# Edits to a nanobody against ribosomal protein uL22

The target is large ribosomal subunit protein uL22 from Gloeobacter violaceus.

Target sequence: MADEVKAVARFIRMSPFKVRRILDQIRGRSYQDALIILQFMPHAATEPIKKVLESAAANAEHNFSLDRRALVVSTAFADGGPVLKRFRAGDRGRARPVRKRTSHITVAVRSTSEVE

Starting nanobody, numbered sequentially: QVQLVESGGGLVQPGGSLRLSCVASGFSSSTSPRIVFGWFRQAPGKEREGLSLIIYGRNSSTSYSDSVKGRFTISRDNAKNTVYLQMNSLKPEDTAVYYCVAYDLGPYGITEYWGQGTQVTVSS

Predicted structure:
Amino acid sequence: MADEVKAVARFIRMSPFKVRRILDQIRGRSYQDALIILQFMPHAATEPIKKVLESAAANAEHNFSLDRRALVVSTAFADGGPVLKRFRAGDRGRARPVRKRTSHITVAVRSTSEVE
Amino acid sequence: QVQLVESGGGLVQPGGSLRLSCVASGFSSSTSPRIVFGWFRQAPGKEREGLSLIIYGRNSSTSYSDSVKGRFTISRDNAKNTVYLQMNSLKPEDTAVYYCVAYDLGPYGITEYWGQGTQVTVSS
């Protein structure tokens, strides 16, 4: 039975809905395939997720001596973070309030070298 | 030096088909097992859209564009070092410049190689 190795990024300035749609593309995929999928998708939308995935893999290598080529994305989810209030120039000189959603992103990897 | 050269674009009527080709050259034996090919397109005024990937050594493809699912098929001929995009049931919305891309997975990250692009125009 292989344990998960995870990484978390907090306070990412992207809505949890958008994050979850990207995470759905990599959940259950090999680490190598997941990296390519993230590179293939628009960079601005995927960059925080790619960093979290790379951190989870680095933790697996550094702390548990696991081989990146044998890693699978076993867990991937997003929690809602604080909502940020912003203002931008609005029509005819009025400031218009804008709500900016944030996310906390969790990605975990597991070695495919399983007991059975 | 790695080069990707696309061909097969052109003008086609709605409902028609085209097959794009991408000839790859310049890959060394030290990079070959990790090369993954894909296709992108970019319509005027729009962001670049990833269409499909094919992973060498796994004989599998993954489509990432709902608008082309079931209509476009990526394939690879290893003997000719060529990647194909078969496009069927073409629609005016498919009008774009189509790019071949290669991803080389190294120990320090992904290197991208891009072709020059080939124009596809679908009009009645």

All structures and binding outcomes described here are computed predictions, and none has been measured.

## Design 1: T62Q, Y103R, I110S

In the starting binder's CDR3, Y103 lies against target I36, Q39 and F40, and I110 against target L35, I36 and Q39. T62 in CDR2 has no stable contact. When introduced together, T62Q, Y103R and I110S are predicted to impair binding, so the starting design remains the parent. No reliable pose emerges, but polar replacements plausibly suit this largely hydrophobic helical surface poorly.

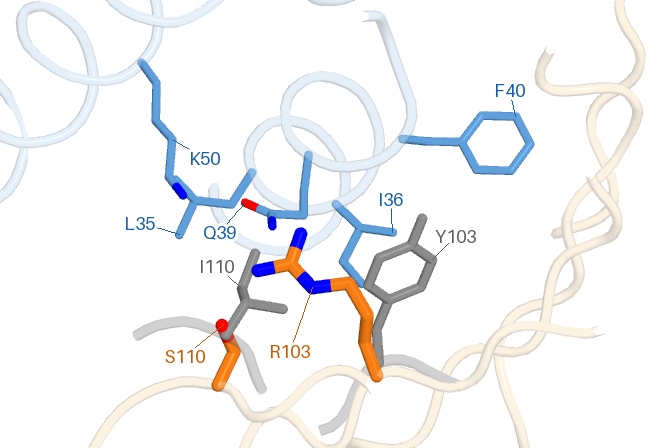
Y103R and I110S overlaid on the parent's pose near target L35, I36, Q39 and F40, with old side chains gray, new ones orange and target residues blue. Here and below, any dashes link polar atoms that lie close in one sampled model; the description keeps to bonds found in a majority of the models.

## Design 2: L105R, I110L

Both edits fall in CDR3, where L105 touches target Q32 and I36, and I110 touches target L35, I36 and Q39. The variant is predicted to bind better and becomes the parent. R105 keeps the leucine's partners and adds a salt bridge to target D33, while L110 trades target Q39 for Q32. Binder Y103 and E112 stop packing against target Q39. The charge pair may help, although neither edit is isolated here.

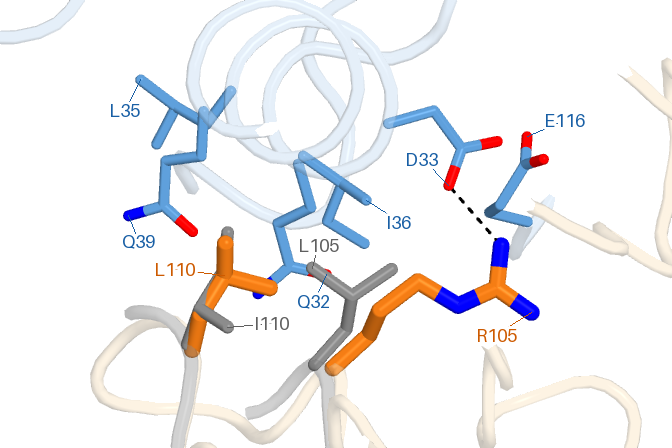
L105R and I110L near target Q32, D33, L35 and I36, with the old binder overlaid on the new pose.

## Design 3: N59T

N59 in CDR2 hydrogen-bonds to the backbone of target G28 and, through its own backbone, to target R29. In mutant N59T, predicted binding is diminished, and the parent stays. The variant cannot be placed with confidence. Threonine, shorter and branched, may fail to reproduce the amide's hydrogen bond to this target loop.

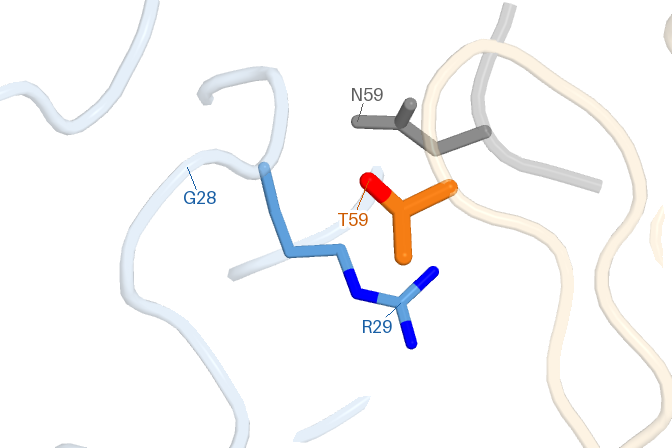
N59T beside target G28 and R29.

## Design 4: R58Y, N59D, G109S

In CDR2, R58 hydrogen-bonds to the backbone of target E114, and N59 to target G28 and R29. G109 in CDR3 grazes target Q32. In the model, these edits seem to hurt binding severely, and they are discarded. Without a dependable pose the cause is unclear, though disrupted CDR2 hydrogen bonds could contribute.

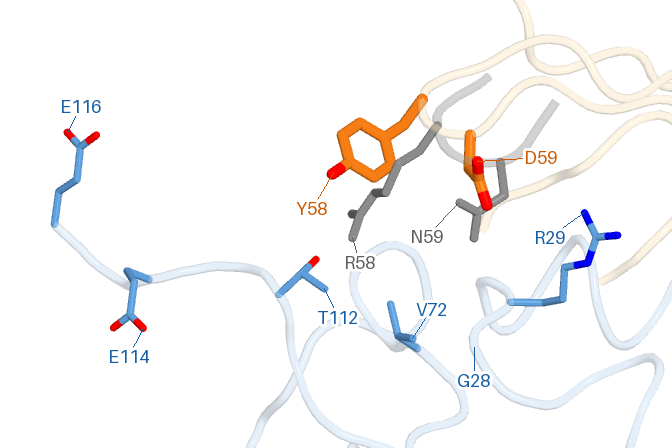
R58Y and N59D with target G28, R29 and E114.

## Design 5: R105K

Binder R105 rests against target Q32 and I36 and pairs with target D33. With R105K, binding is expected to stay about level with the parent, which is retained. Lysine makes the same contacts, including the salt bridge, suggesting that either long, positive side chain serves.

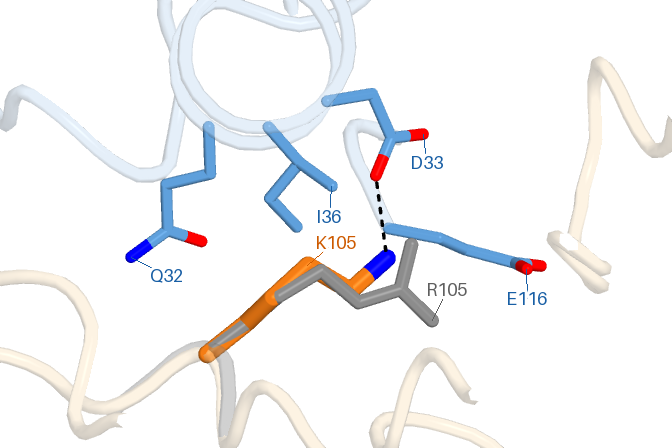
R105K beside target Q32, D33 and I36.

## Design 6: N59Y, G106Y

Binder N59 bonds to target G28 and R29, and the backbone of G106 in CDR3 bonds to target Q32. When introduced into the parent, N59Y and G106Y impair predicted binding and are not kept. Y59 has no lasting contact. Y106 reaches target R69, and the backbones of binder R105 and P107 now bond to target Q32. Losing the asparagine's bonds may outweigh these gains.

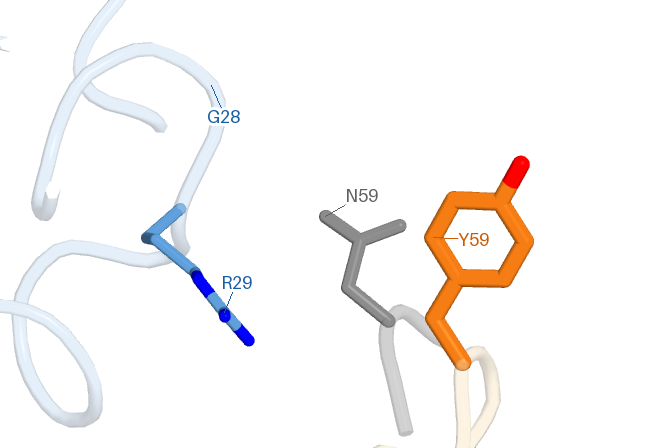
N59Y with target G28 and R29.

## Design 7: V36Y, G57N, R58Y, N59S

V36 in CDR1 touches target I36. In CDR2, G57 has no regular partner, R58 bonds to target E114, and N59 to target G28 and R29. The variant is predicted to bind worse and is dropped. Y36 keeps target I36 and gains packing and a hydrogen bond with target D33, but none of the edited CDR2 residues holds a contact. Binder Y103 gains target F40, while binder L110 loses target L35. The missing CDR2 bonds are one plausible cause.

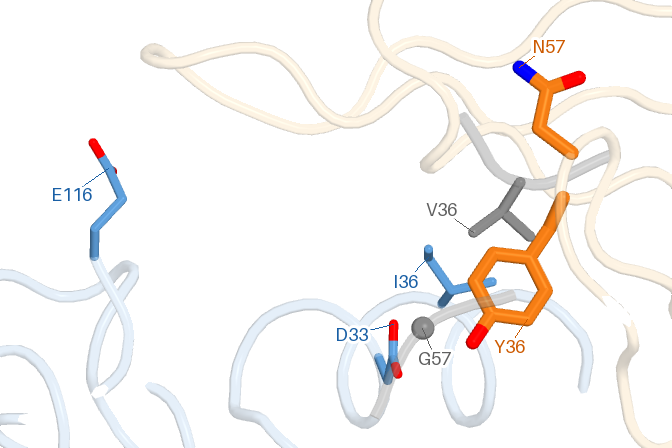
V36Y and G57N with target D33, I36 and E116.

## Design 8: I55W, R105S, P107K

I55 in CDR2 touches target I37. In CDR3, R105 contacts target Q32, D33 and I36, and P107 brushes target R69. In this mutant, predicted binding is roughly preserved, and the parent stays. W55 adds packing and a hydrogen bond with target D33, S105 keeps only target Q32, and K107 still just brushes target R69. Binder Y103 regains target Q39, while binder N59 and S61 lose their bonds to the target loop. Gains and losses may cancel.

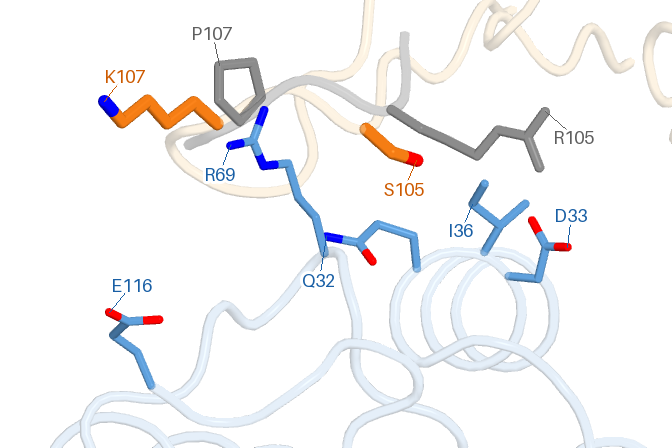
R105S and P107K with target Q32, D33, I36 and R69.

## Design 9: L53Y, I55V

In CDR2, L53 lies against target I36 and F40, and I55 against target I37. Together, L53Y and I55V seem to hurt modelled binding and are set aside. Y53 contacts target I37 and F40, while V55 disengages. Binder Y103 gains target F40, but binder N59 and L110 lose target G28 and L35, respectively. Valine may be too short, or tyrosine may disturb the hydrophobic fit.

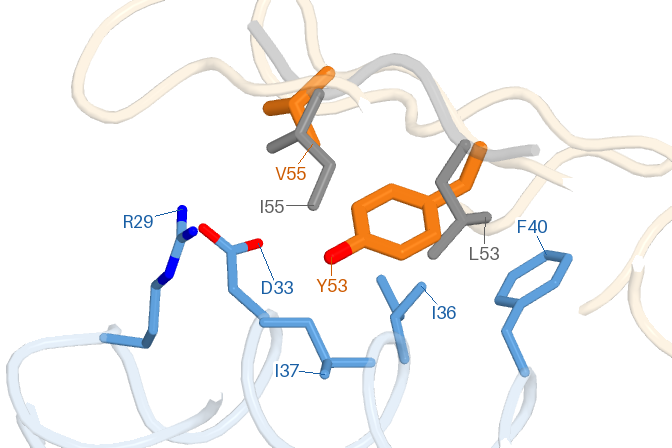
L53Y and I55V near target I36, I37 and F40.

## Design 10: L53I, G57F, N59I, Y103N

Binder L53 touches target I36 and F40, and binder Y103 touches target I36. In CDR2, N59 bonds to the target loop, while G57 lacks a stable partner. With all four edits, binding is expected to fall far below that of the parent, which stays. No trustworthy pose results, so a combined loss of hydrogen bonding and aromatic packing is only an inference.

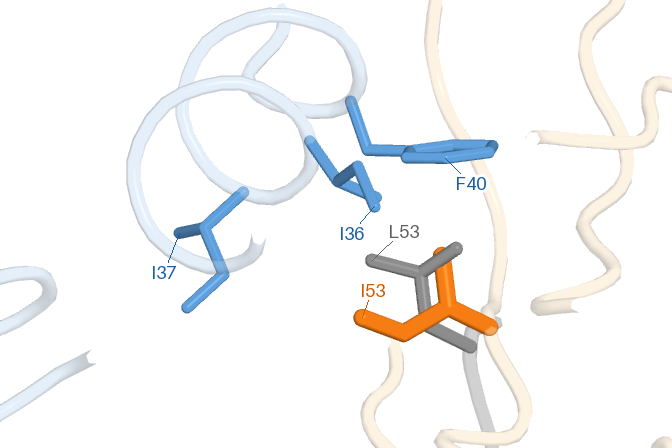
L53I beside target I36, I37 and F40.

## Design 11: I55F, R105S, G106A, P107Y

Binder I55 touches target I37. In CDR3, R105 contacts target Q32, D33 and I36, the G106 backbone bonds to target Q32, and P107 grazes target R69. When introduced together, these edits improve predicted binding, giving a new parent.

The pose shifts. F55 spans target R29, D33 and I37, while Y107 hydrogen-bonds to target E61 and lies against target E61, R68 and R69. S105 touches target Q32, which A106 only skims. Binder Y103 and L110 gain target Q39, although L110 loses target L35 and binder N59 loses its loop bonds. The two aromatic rings probably cover enough surface to offset these losses and the missing salt bridge, but no edit is isolated here.

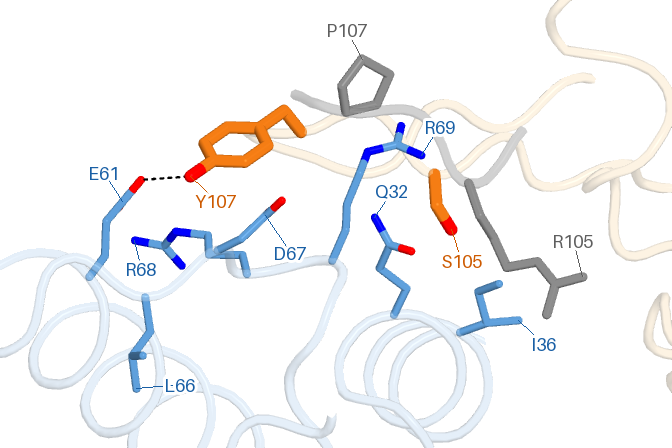
P107Y and R105S with target Q32, E61, R68 and R69.

## Design 12: R34E, Y107T

R34 in CDR1 has no persistent contact, whereas binder Y107 engages target E61, R68 and R69. The variant is dropped, with weaker predicted binding. E34 also lacks a partner, T107 merely grazes target R69, and binder L110 loses target Q39. Removing the ring is the likelier cause, though the charge reversal may matter.

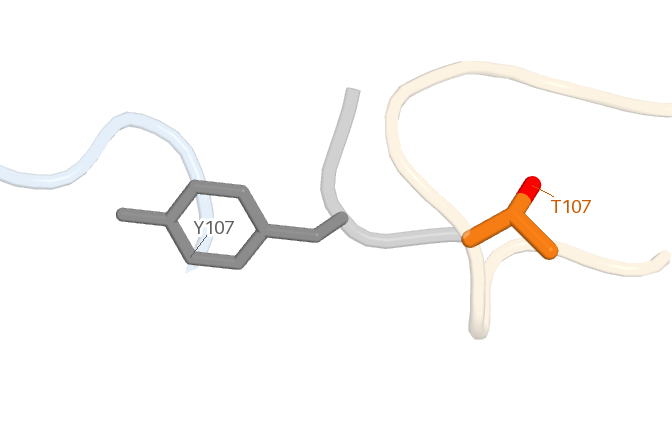
Y107T, with the old binder overlaid on the new pose and no target residue close enough to draw.

## Design 13: R34E, V36W, F55Q, Y103L

Binder V36 and Y103 both touch target I36, with Y103 also reaching target Q39. Binder F55 covers target R29, D33 and I37, and binder R34 has no stable contact. In this mutant, predicted binding is greatly diminished, and the parent stays. The pose is uncertain, but removing two rings while crowding binder position 36 could spoil the fit against the helix.

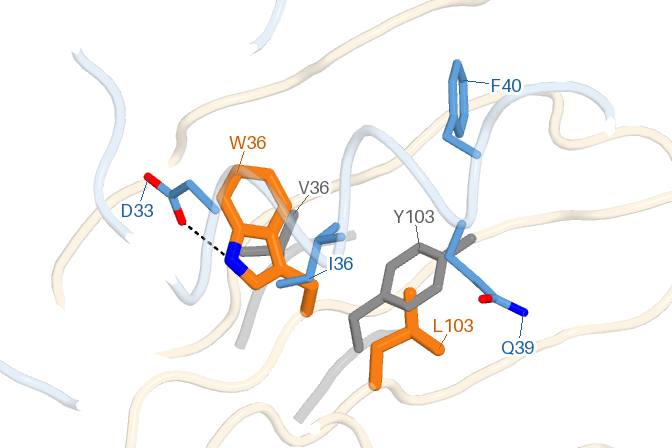
V36W and Y103L near target D33, I36, Q39 and F40.

## Design 14: L110I

Binder L110 now touches target I36 and Q39, and L110I restores the starting residue. The edit seems to help predicted binding and is carried forward. I110 contacts target L35 and I36, and the backbone of binder A106 gains a hydrogen bond to target Q32. Since the side chains are isomers, the benefit probably comes from shape, with isoleucine seating CDR3 better in this pose.

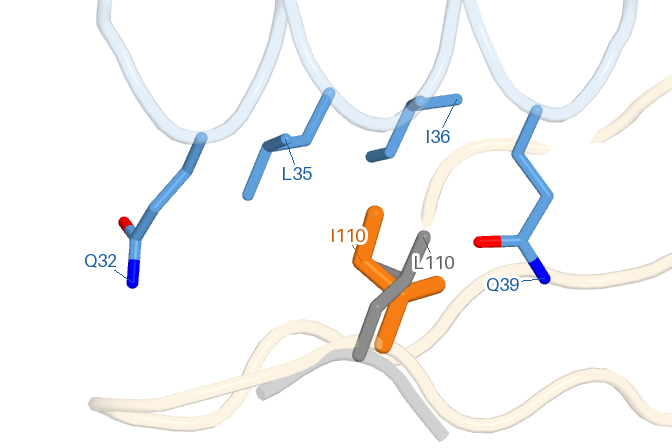
L110I beside target Q32, L35, I36 and Q39.

## Design 15: F37Y

F37 in CDR1 makes no consistent target contact. With F37Y, binding is expected to remain about level with the parent, which is kept. Y37 finds no partner either, so its hydroxyl apparently adds little.

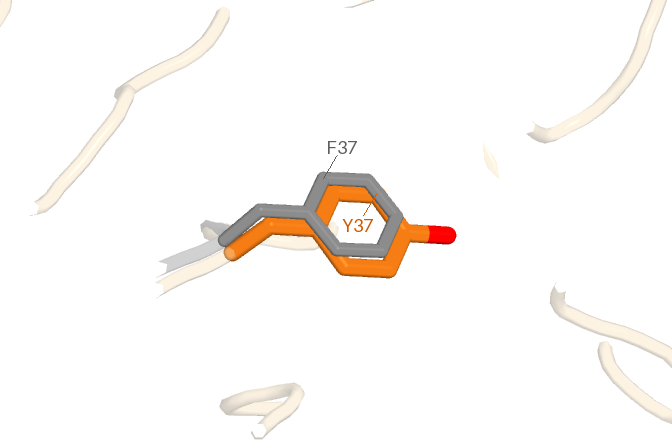
F37Y, with no target residue near enough to show.

## Design 16: F37Y, Y56S, D104L

F37 in CDR1, Y56 in CDR2 and D104 in CDR3 all lack stable target contacts. When introduced together, F37Y, Y56S and D104L improve predicted binding and are kept. The new residues also lack such contacts, so the interface does not explain the gain. Because F37Y alone is about neutral, the other edits or the combination presumably matter.

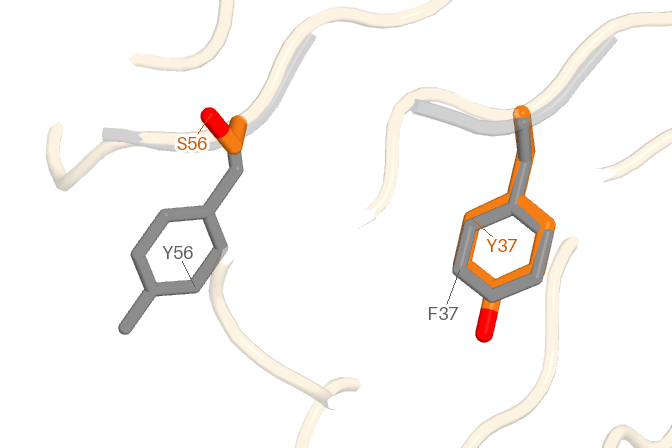
Y56S and F37Y, with no target residue close enough to appear.

## The resulting design

Design 16 is the best overall. It has a confidently modelled interface and is predicted to bind far better than the start.

Final sequence: QVQLVESGGGLVQPGGSLRLSCVASGFSSSTSPRIVYGWFRQAPGKEREGLSLIFSGRNSSTSYSDSVKGRFTISRDNAKNTVYLQMNSLKPEDTAVYYCVAYLSAYYGITEYWGQGTQVTVSS

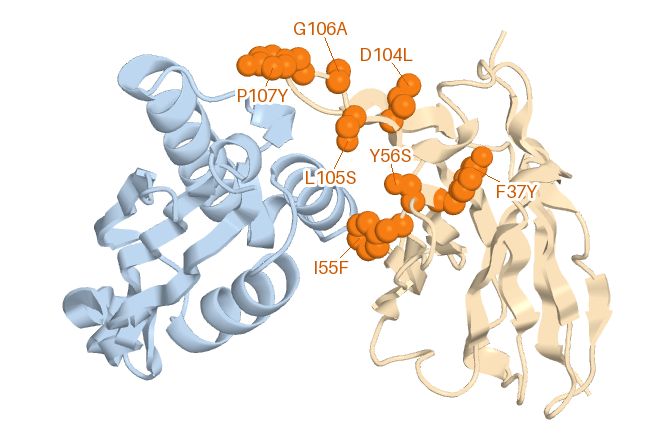
The final complex, with the target pale blue, the binder pale orange and side chains that differ from the start as orange spheres.

## What the predictions favor

The predictions favor hydrophobic coverage of target L35, I36, I37 and F40 by binder V36, framework F40, L53, F55, Y103 and I110. Isoleucine is preferred to leucine at binder position 110 in the later pose. Aromatic rings appear useful at binder positions 55 and 107, with Y107 and its neighbor Y108 packing against target E61 and R68 and hydrogen-bonding to E61.

Around this core, binder S61, the A106 backbone and E112 hydrogen-bond to target R29, Q32 and Q39, respectively. A positive residue at binder position 105 can pair with target D33, but serine suffices in designs with an aromatic residue at 55.

The predictions disfavor large rings at binder position 36, small or polar residues at 55, threonine at 107, and replacement of L53 or Y103, although each is seen only alongside other edits. Every design replacing binder N59 also fares worse, so asparagine is the safer choice there, even though its hydrogen bonds are absent from the final interface.